Reading a minibinder interface on the epsilon subunit of CO dehydrogenase/acetyl-CoA synthase

An arginine projects from a helix of the target, offering a charged tip for salt bridges and a long stem for other side chains to lean against. It belongs to the epsilon subunit of an archaeal CO dehydrogenase/acetyl-CoA synthase complex, and the binder facing it is a helical protein of 71 residues. Every structure and outcome here reflects how a computer model sees the interface, and none comes from an experiment.

The target sequence is: MNPHATSWVRTQESGPKKSMVVLPDAASRIIKKAKKPTLVIGSKINDIDGLLDRVIALQKAGVEIVATGHSVKFLLEKGSDAYVIGVVEATNMLTDPNWKGIDGKGQPDLLMVMGVHLDLTNQTFSTLKNFTDLESMCIDRYYMPNATYSFPNITDDIHLEYLDDIIGKLQA

The starting binder is: GYEEKRRRLQELIAKALERYKNDQLKMISANFYGHEVDKGDFDDETFAEGVRNLVKDSPDLAEELEYIINQ

The predicted pose of the binder on its target:
Amino acid sequence: MNPHATSWVRTQESGPKKSMVVLPDAASRIIKKAKKPTLVIGSKINDIDGLLDRVIALQKAGVEIVATGHSVKFLLEKGSDAYVIGVVEATNMLTDPNWKGIDGKGQPDLLMVMGVHLDLTNQTFSTLKNFTDLESMCIDRYYMPNATYSFPNITDDIHLEYLDDIIGKLQA
Amino acid sequence: GYEEKRRRLQELIAKALERYKNDQLKMISANFYGHEVDKGDFDDETFAEGVRNLVKDSPDLAEELEYIINQ
């Protein structure tokens, strides 16, 4: 399991591969500065009551949503419009500098992941890290060392609180 | 100037790191904003709001921050 990675170091060591831990205020700043913040969600989004409502709230706050697999059904039931592509297809497109983005209006400049199985989440972040300059952020409850930024390991209830905090800051 | 503002922010965050060394959440935040200062990403309102929150419980650091960001 991924340990909680808290960095106490002000000096930057050359070539660290660990993601920087972020809390909601830092995460909201990162999202606000992105021109096309994009969140990929997977089938686990429905495992926690109220998590899908936060995805919809993030979409309303300006985050592009990419739904994979069975997660599309849950979004359509709540009246959300989301782009549907496979994770492998999305990853391949993100490594192509000529790609014009999911809607043709530009590539994401921040890729976030939540509700995707952990092995696939880790593989997605590793691919982005090794083959792209795209910044990424894990906003799931688990720390993901291959992302650029990640939440620390947190409980389900703290996870919902973090998402609510971010949503409130994005709408302010 | 810019380099003097950056240097003073680095010093401020170093003080925060020492003062908050036993508060894991404040250390996480201080480390993030220190990284942002080091890479030169500190001249916007979301940075100011973040560091104000970081130092709000330390009146001396809060006063110092306002001098720095209002130059």
């Amino acid at each position: 399991m991924n340990p909680h990675a808290t960095s106490w170091v002000r000096t930057q060591e050359s070539g660290p591969k660990k993601s920087m831990v972020v809390l909601p205020d830092a995460a909201s700043r990162i999202i606000k500065k992105a021109k096309k913040p994009t969140l990929v969600i997977g089938s686990k989004i429905n495992d926690i009551d109220g998590l899908l409502d936060r995805v919809i709230a993030l979409q309303k706050a300006g985050v592009e949503i990419v739904a994979t697999g069975h997660s599309v059904k849950f979004l359509l039931e709540k009246g959300s419009d989301a782009y549907v592509i496979g994770v492998v297809e999305a990853t391949n497109m993100l490594t192509d500098p000529n790609w014009k983005g999911i809607d043709g209006k530009g590539q994401p400049d921040l890729l976030m992941v939540m509700g995707v199985h952990l092995d696939l989440t880790n593989q997605t972040f590793s691919t982005l890290k090794n083959f792209t300059d795209l910044e990424s952020m894990c906003i799931d409850r688990y720390y993901m060392p291959n992302a650029t930024y990640s939440f620390p390991n947190i409980t389900d209830d703290i996870h919902l609180e973090y998402l609510d905090d971010i949503i409130g800051k994005l709408q302010a | 100037g810019y380099e003097e503002k950056r240097r003073r922010l680095q010093e401020l965050i170093a003080k925060a790191l020492e003062r908050y060394k036993n508060d894991q959440l404040k250390m996480i935040s201080a480390n993030f904003y220190g990284h942002e200062v080091d890479k030169g990403d500190f001249d916007d309102e979301t940075f100011a709001e973040g560091v104000r929150n970081l130092v709000k419980d330390s009146p001396d650091l809060a006063e110092e921050l306002e001098y720095i960001i209002n130059q």

The arginine is target Arg29, which shares its helix with Asp25, Lys32 and Lys33. Just before that helix runs a hydrophobic loop, Met20 to Leu23. The binder lays its second helix across both features, while the following loop and the start of its third helix gather around the arginine. Each mutant is made from the running best, which is initially the starting binder.

The first mutant has glutamate in place of Gln10 and tyrosine in place of Ile28. Gln10, on the binder's first helix, has no lasting contact with the target, while Ile28, on the second, rests against target Val21 and Leu23. Predicted binding is greatly reduced, and the binder can no longer be placed with confidence. With a new charge and a larger side chain arriving together, the loss cannot be assigned to either.

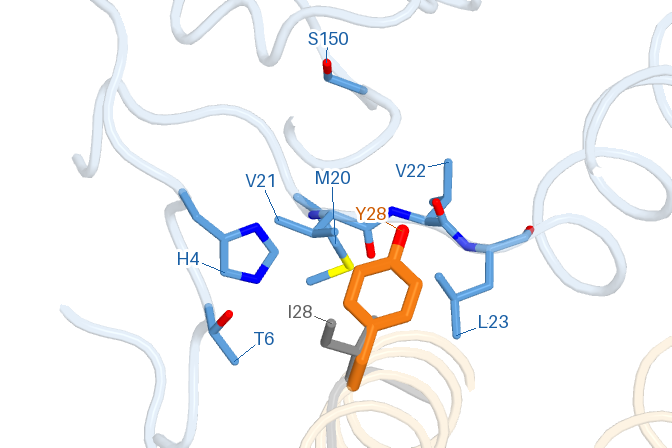
Tyrosine in place of binder Ile28, overlaid on the earlier pose near target Val21 and Leu23, with the old side chain gray, the new one orange and target residues blue. Each close-up shows one of several predicted models, with close polar atoms joined by dashes; a bond that most other predictions lack is treated as absent in the text.

Next comes leucine in place of Ile28, a lone edit at that same contact with target Val21 and Leu23. The mutant underperforms in silico and has no reliable docked arrangement. Leucine matches isoleucine in size but branches one carbon farther from the backbone, so shape seems to matter here as well as hydrophobicity.

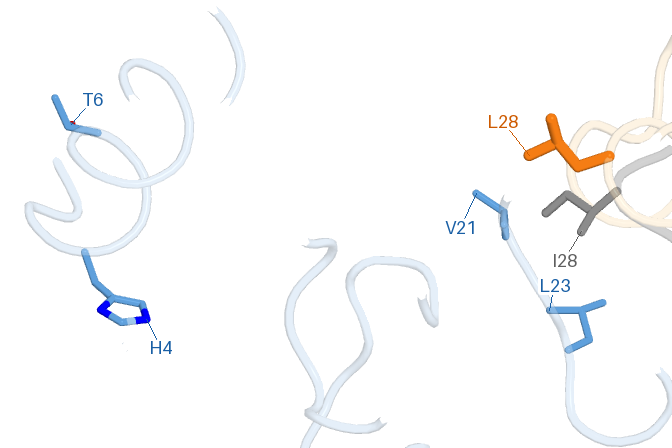
Leucine in place of binder Ile28, with target His4, Thr6, Val21 and Leu23.

Another mutant pairs leucine in place of Ala14 with tyrosine in place of Ile28. Ala14 sits on the first helix without a steady partner on the target, and Ile28 lies on the hydrophobic loop. The predicted effect is strongly negative. No dependable complex emerges, and because the tyrosine again has a companion edit, its own effect remains unresolved.

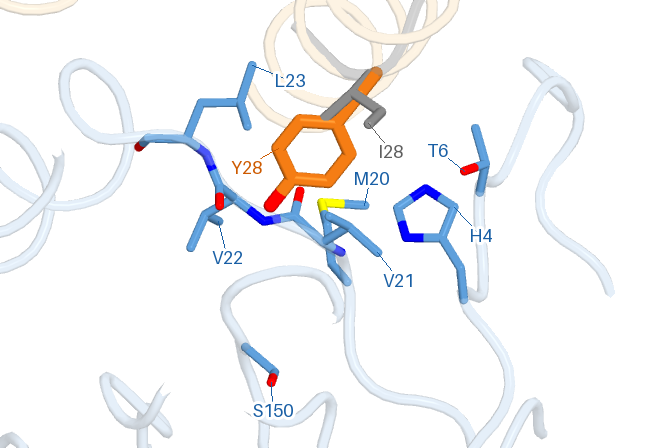
Tyrosine in place of binder Ile28, superimposed on the earlier pose beside target Met20 through Leu23.

Tryptophan in place of Asn31 enlarges a second-helix residue that only grazes target Trp8 and Met20. The edit is expected to hurt. The new ring does settle against target His4, which shows that gaining a contact need not improve a design. Its bulk may be awkward here, though the contacts give no clear cause.

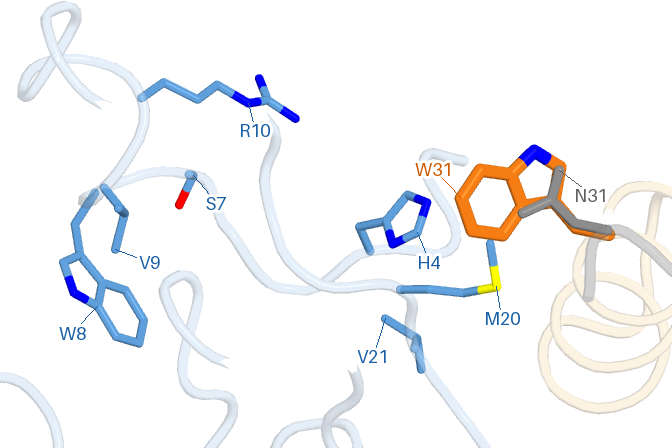
Tryptophan in place of binder Asn31, with target His4, Trp8 and Met20.

Valine in place of Phe32 comes together with alanine in place of Gly50. Phe32 is central to the interface, lying among target Met20, Val22, Ala26, Arg29, Ile30 and Tyr149, whereas Gly50, on the third helix, just brushes target Asp25. This mutant underperforms badly in silico, and its position on the target becomes uncertain. Valine probably cannot fill the space the ring occupied, although the added methyl group at position 50 may also contribute.

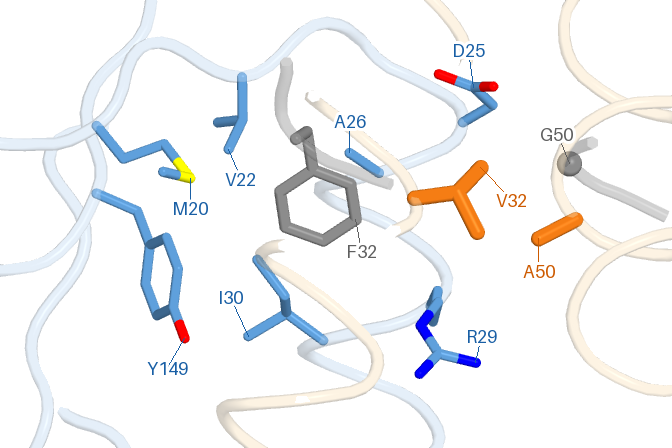
Valine in place of binder Phe32 and alanine in place of Gly50, overlaid on the earlier pose with target Met20, Val22, Asp25, Arg29 and Ile30.

Glutamate in place of Gln24 turns an amide into an acid early in the second helix, where the glutamine lightly touches target His4, Thr6 and Trp8. Predicted binding is sharply reduced, with no trustworthy pose. Such faint contacts do not explain so large a change. One possibility is that a negative charge is poorly tolerated in these surroundings.

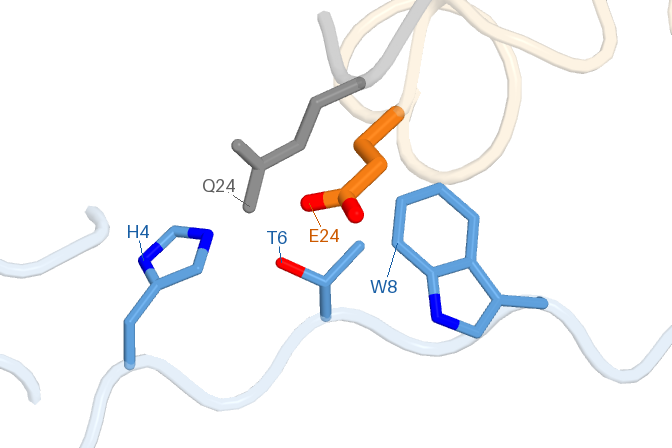
Glutamate in place of binder Gln24, set on the earlier pose near target His4, Thr6 and Trp8.

The next mutant carries tryptophan in place of Ile13 and tyrosine in place of Lys39. Ile13, on the first helix, makes no persistent target contact, and Lys39, on the second, skims target Glu135 and Tyr149. The pair is expected to hurt a great deal, and the docking is left unresolved. The large rings might disturb the binder's own packing or the edge of the interface, but their effects cannot be separated.

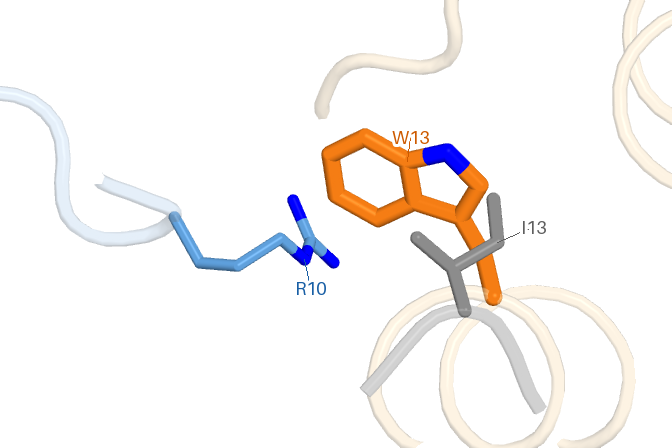
Tryptophan in place of binder Ile13, overlaid on the earlier pose with target Arg10.

Leucine in place of Asp41 alters the loop after the binder's second helix. The aspartate forms salt bridges with target Arg29 and Lys33, plus a backbone hydrogen bond to Arg29. The predicted effect is large and negative, and the model finds no convincing placement. Leucine cannot pair with either positive charge, so the lost salt bridges are a likely cause.

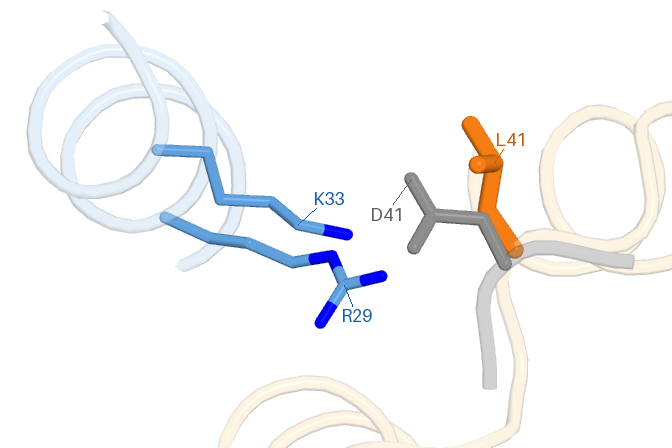
Leucine in place of binder Asp41, with target Arg29 and Lys33.

Arginine in place of Leu17 is combined with aspartate in place of Thr46. Leu17, on the first helix, has no regular contact with the target. Thr46, on the third, leans on target Arg29 and forms a hydrogen bond to it. Predicted binding is greatly improved, and this mutant becomes the running best, with both edits carried forward.

Asp46 now makes a salt bridge with target Lys32, while binder Asp44 gives up its bridge to target Lys33. An extra acid plausibly suits this basic helix by engaging a lysine that had no binder partner. Arg17 finds no steady target contact, but it could act through the binder's fold, so the gain belongs to the pair.

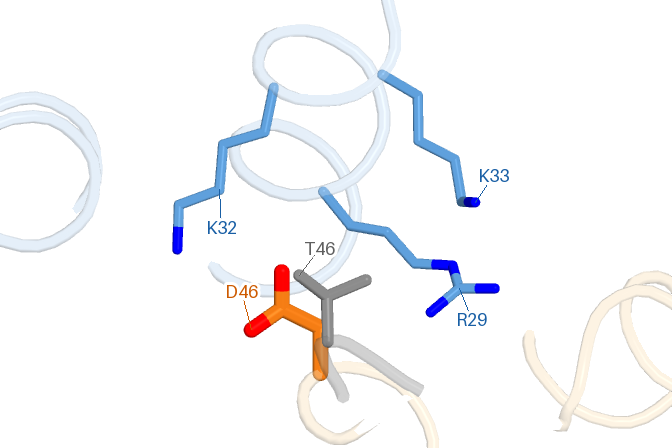
Aspartate in place of binder Thr46, with target Arg29, Lys32 and Lys33.

On this new background, valine in place of His35 changes a second-helix residue that lies against target Met20. The mutant underperforms by a wide margin in silico. Valine still reaches Met20, but the binder shifts on the target. A short, branched side chain may be a poor substitute for the flat, polar ring in holding that orientation.

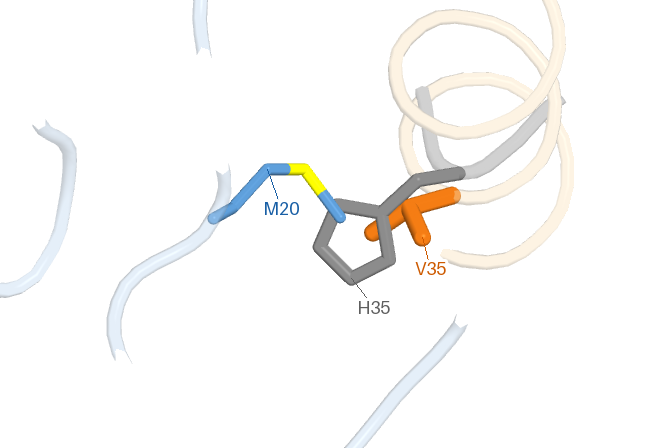
Valine in place of binder His35, beside target Met20.

Glutamate in place of Phe32 is tried with glutamine in place of Asp41. In the running best, Phe32 nestles among target Met20, Val22, Ala26, Arg29 and Ile30, and Asp41 retains its links to target Arg29 and Lys33. Predicted binding is much reduced, and no credible pose remains. Either edit could be responsible, since one puts a charge into a mostly nonpolar patch and the other removes a charge from a basic one.

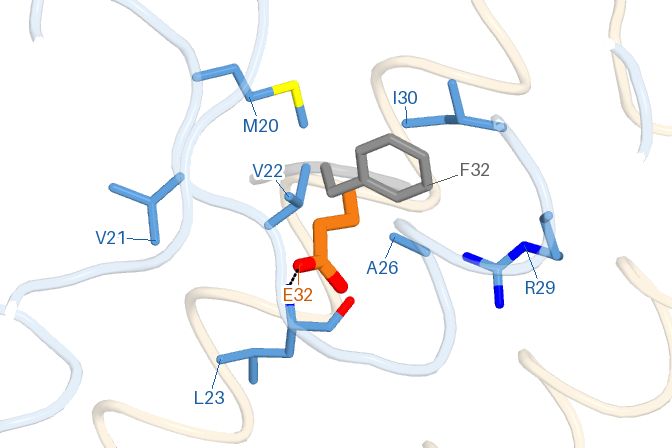
Glutamate in place of binder Phe32, among target Met20, Val22, Ala26, Arg29 and Ile30.

Two third-helix neighbors change together, with isoleucine in place of Asp46 and tryptophan in place of Phe47. Asp46 pairs with target Lys32, and Phe47 now makes only glancing contact with target Arg29. The predicted effect is heavily negative. Both new side chains press against Arg29, but the bridge to Lys32 is gone. Nonpolar contact may fail to repay the lost charge pair, or the tryptophan may be too bulky.

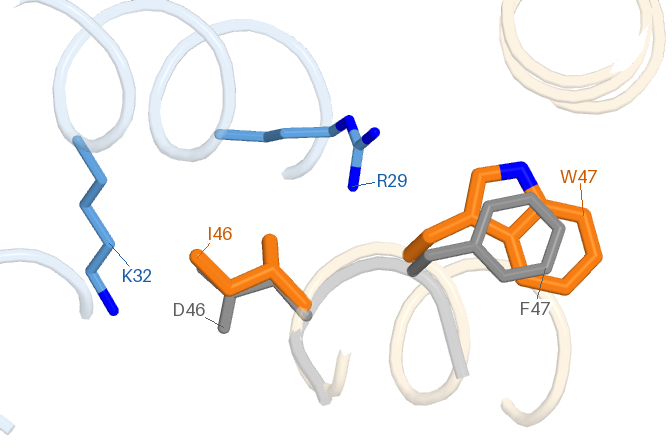
Isoleucine in place of binder Asp46 and tryptophan in place of Phe47, with target Arg29 and Lys32.

Asparagine in place of Tyr33 and glutamine in place of Phe47 exchange two rings for amides. Tyr33, on the second helix, hydrogen-bonds to target Asp25, while Phe47 sits at the fringe of target Arg29. Together the edits are expected to hurt severely, and the binder's placement is unreliable. Asparagine may be too short to reach Asp25, and losing the rings could also loosen the binder's helices.

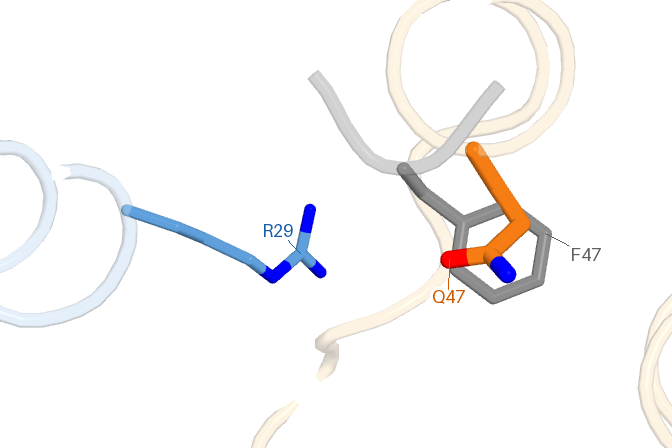
Glutamine in place of binder Phe47, superimposed on the earlier pose next to target Arg29.

Glutamine in place of His35 revisits the contact with target Met20, this time with a flexible, polar side chain. Predicted binding is greatly reduced. As with valine, the Met20 contact survives and the binder moves. Since neither a nonpolar nor a polar replacement serves, the particular shape or chemistry of the histidine ring probably matters.

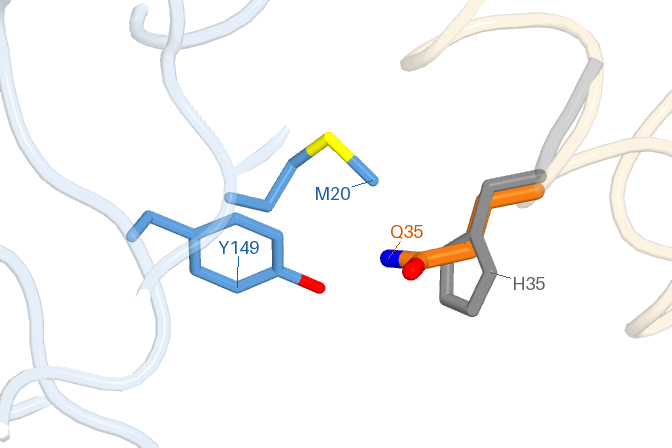
Glutamine in place of binder His35, with target Met20 and Tyr149.

One residue along, tryptophan in place of Glu36 replaces an acid that forms a salt bridge with target Arg29. This mutant strongly underperforms in silico, yielding no well-defined complex. Tryptophan can stack on arginine in other settings, but here it seems unable to replace the charge pair, and it may crowd its neighbors.

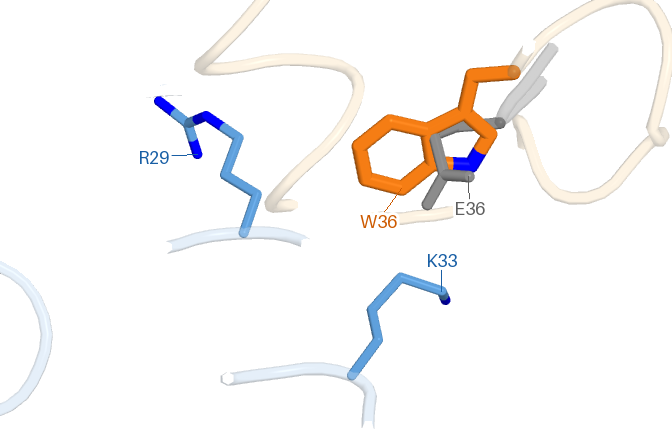
Tryptophan in place of binder Glu36, with target Arg29 and Lys33.

Tyrosine in place of Gln24 returns to the edge of the interface, where the glutamine now just grazes target Asn2. Predicted binding is essentially unchanged, and the edit is not kept. The tyrosine makes only faint contact with target His4 and Pro152. That a large neutral residue fits suggests the trouble with glutamate here comes from its charge.

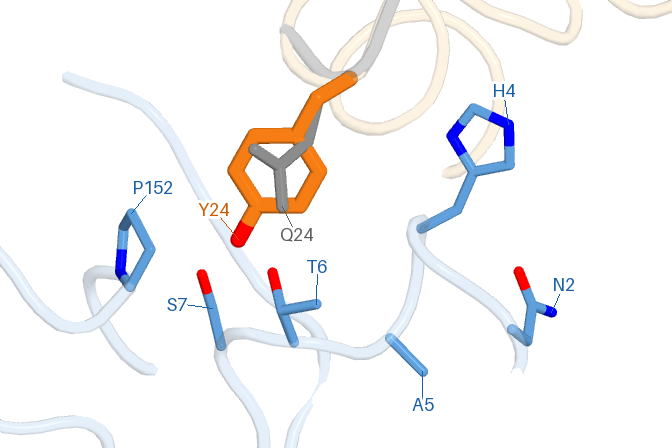
Tyrosine in place of binder Gln24, with target Asn2, His4 and Pro152.

Tryptophan in place of Ile28 is paired with leucine in place of Tyr33. Ile28 contacts target Val21 and Leu23, and Tyr33 supplies the hydrogen bond to target Asp25. The predicted effect is about neutral, so the running best stands. In a shifted pose, Trp28 lies against target Val21 and Pro152, and Leu33 has no stable partner. Binder Asp41 gains packing against target Lys33, while binder Phe32 loses target Val22. Gains and losses may be cancelling.

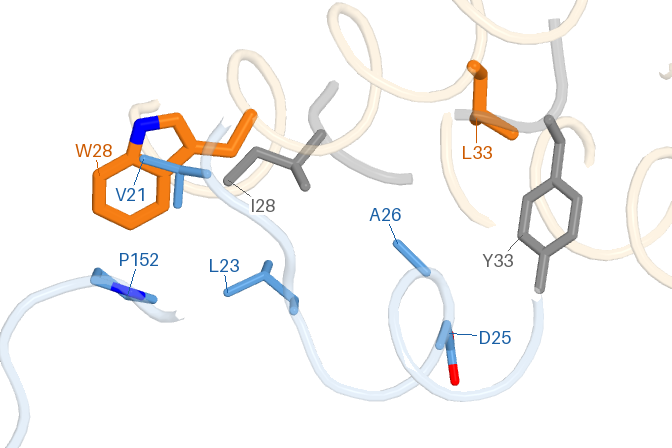
Tryptophan in place of binder Ile28 and leucine in place of Tyr33, with target Val21, Leu23, Asp25 and Pro152.

Tyrosine in place of Ile28 now appears alone, again replacing the side chain that rests on target Val21 and Leu23. The mutant outperforms the running best in silico and takes its place. Tyr28 keeps Val21 and trades Leu23 for target Pro152, suggesting that a ring can span two target loops in a way the smaller side chains cannot. The earlier mutants with this tyrosine also have an edit at position 10 or 14 and lack Arg17 and Asp46, so their losses could reflect the companion edits, the background or both.

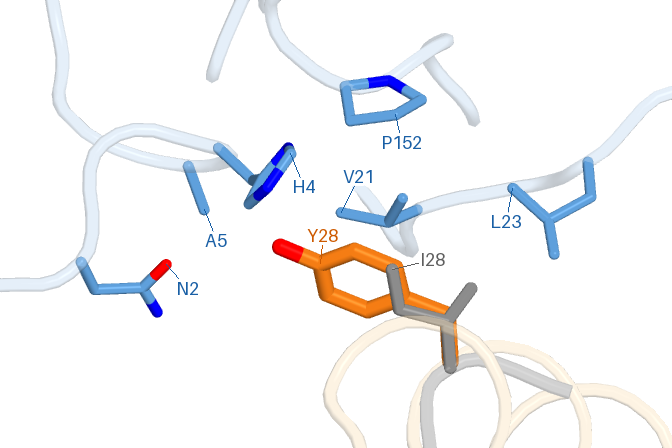
Tyrosine in place of binder Ile28, with target Val21, Leu23 and Pro152.

That mutant is the best design overall, with arginine in place of Leu17, tyrosine in place of Ile28 and aspartate in place of Thr46. Its predicted binding is greatly improved over the start, and its interface is modelled with confidence.

Its sequence is: GYEEKRRRLQELIAKARERYKNDQLKMYSANFYGHEVDKGDFDDEDFAEGVRNLVKDSPDLAEELEYIINQ

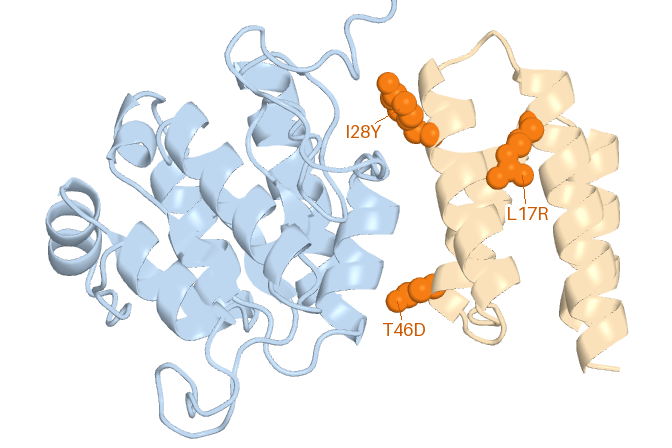
The whole final complex, with the target pale blue, the binder pale orange and the side chains that differ from the start as orange spheres.

The predictions favor a binder that covers the target's hydrophobic loop with well-fitted rings. Binder Phe32 sits between that loop and the neighboring helix, Tyr28 spans target Val21 and Pro152, and His35 lies on target Met20. Binder Leu25, never edited, covers target Leu23, and binder Tyr33 hydrogen-bonds to target Asp25, though its value is not tested alone. Opposite the basic helix, the predictions favor acids: binder Glu36 and Asp44 pair with target Arg29, Asp41 pairs with target Lys33 while keeping a backbone hydrogen bond to Arg29, and Asp46 pairs with target Lys32. Binder Arg17 accompanies Asp46, with its own contribution unknown.

The predictions disfavor hydrophobic replacements for the acids at binder positions 36 and 41, glutamate at 24, leucine at 28, tryptophan at 31, and valine or glutamine at 35. On the evidence of paired edits, they also argue against giving up Phe32 or Asp46. Shape matched to the hydrophobic loop and negative charge around the arginine and its neighboring lysines are expected to serve this target best.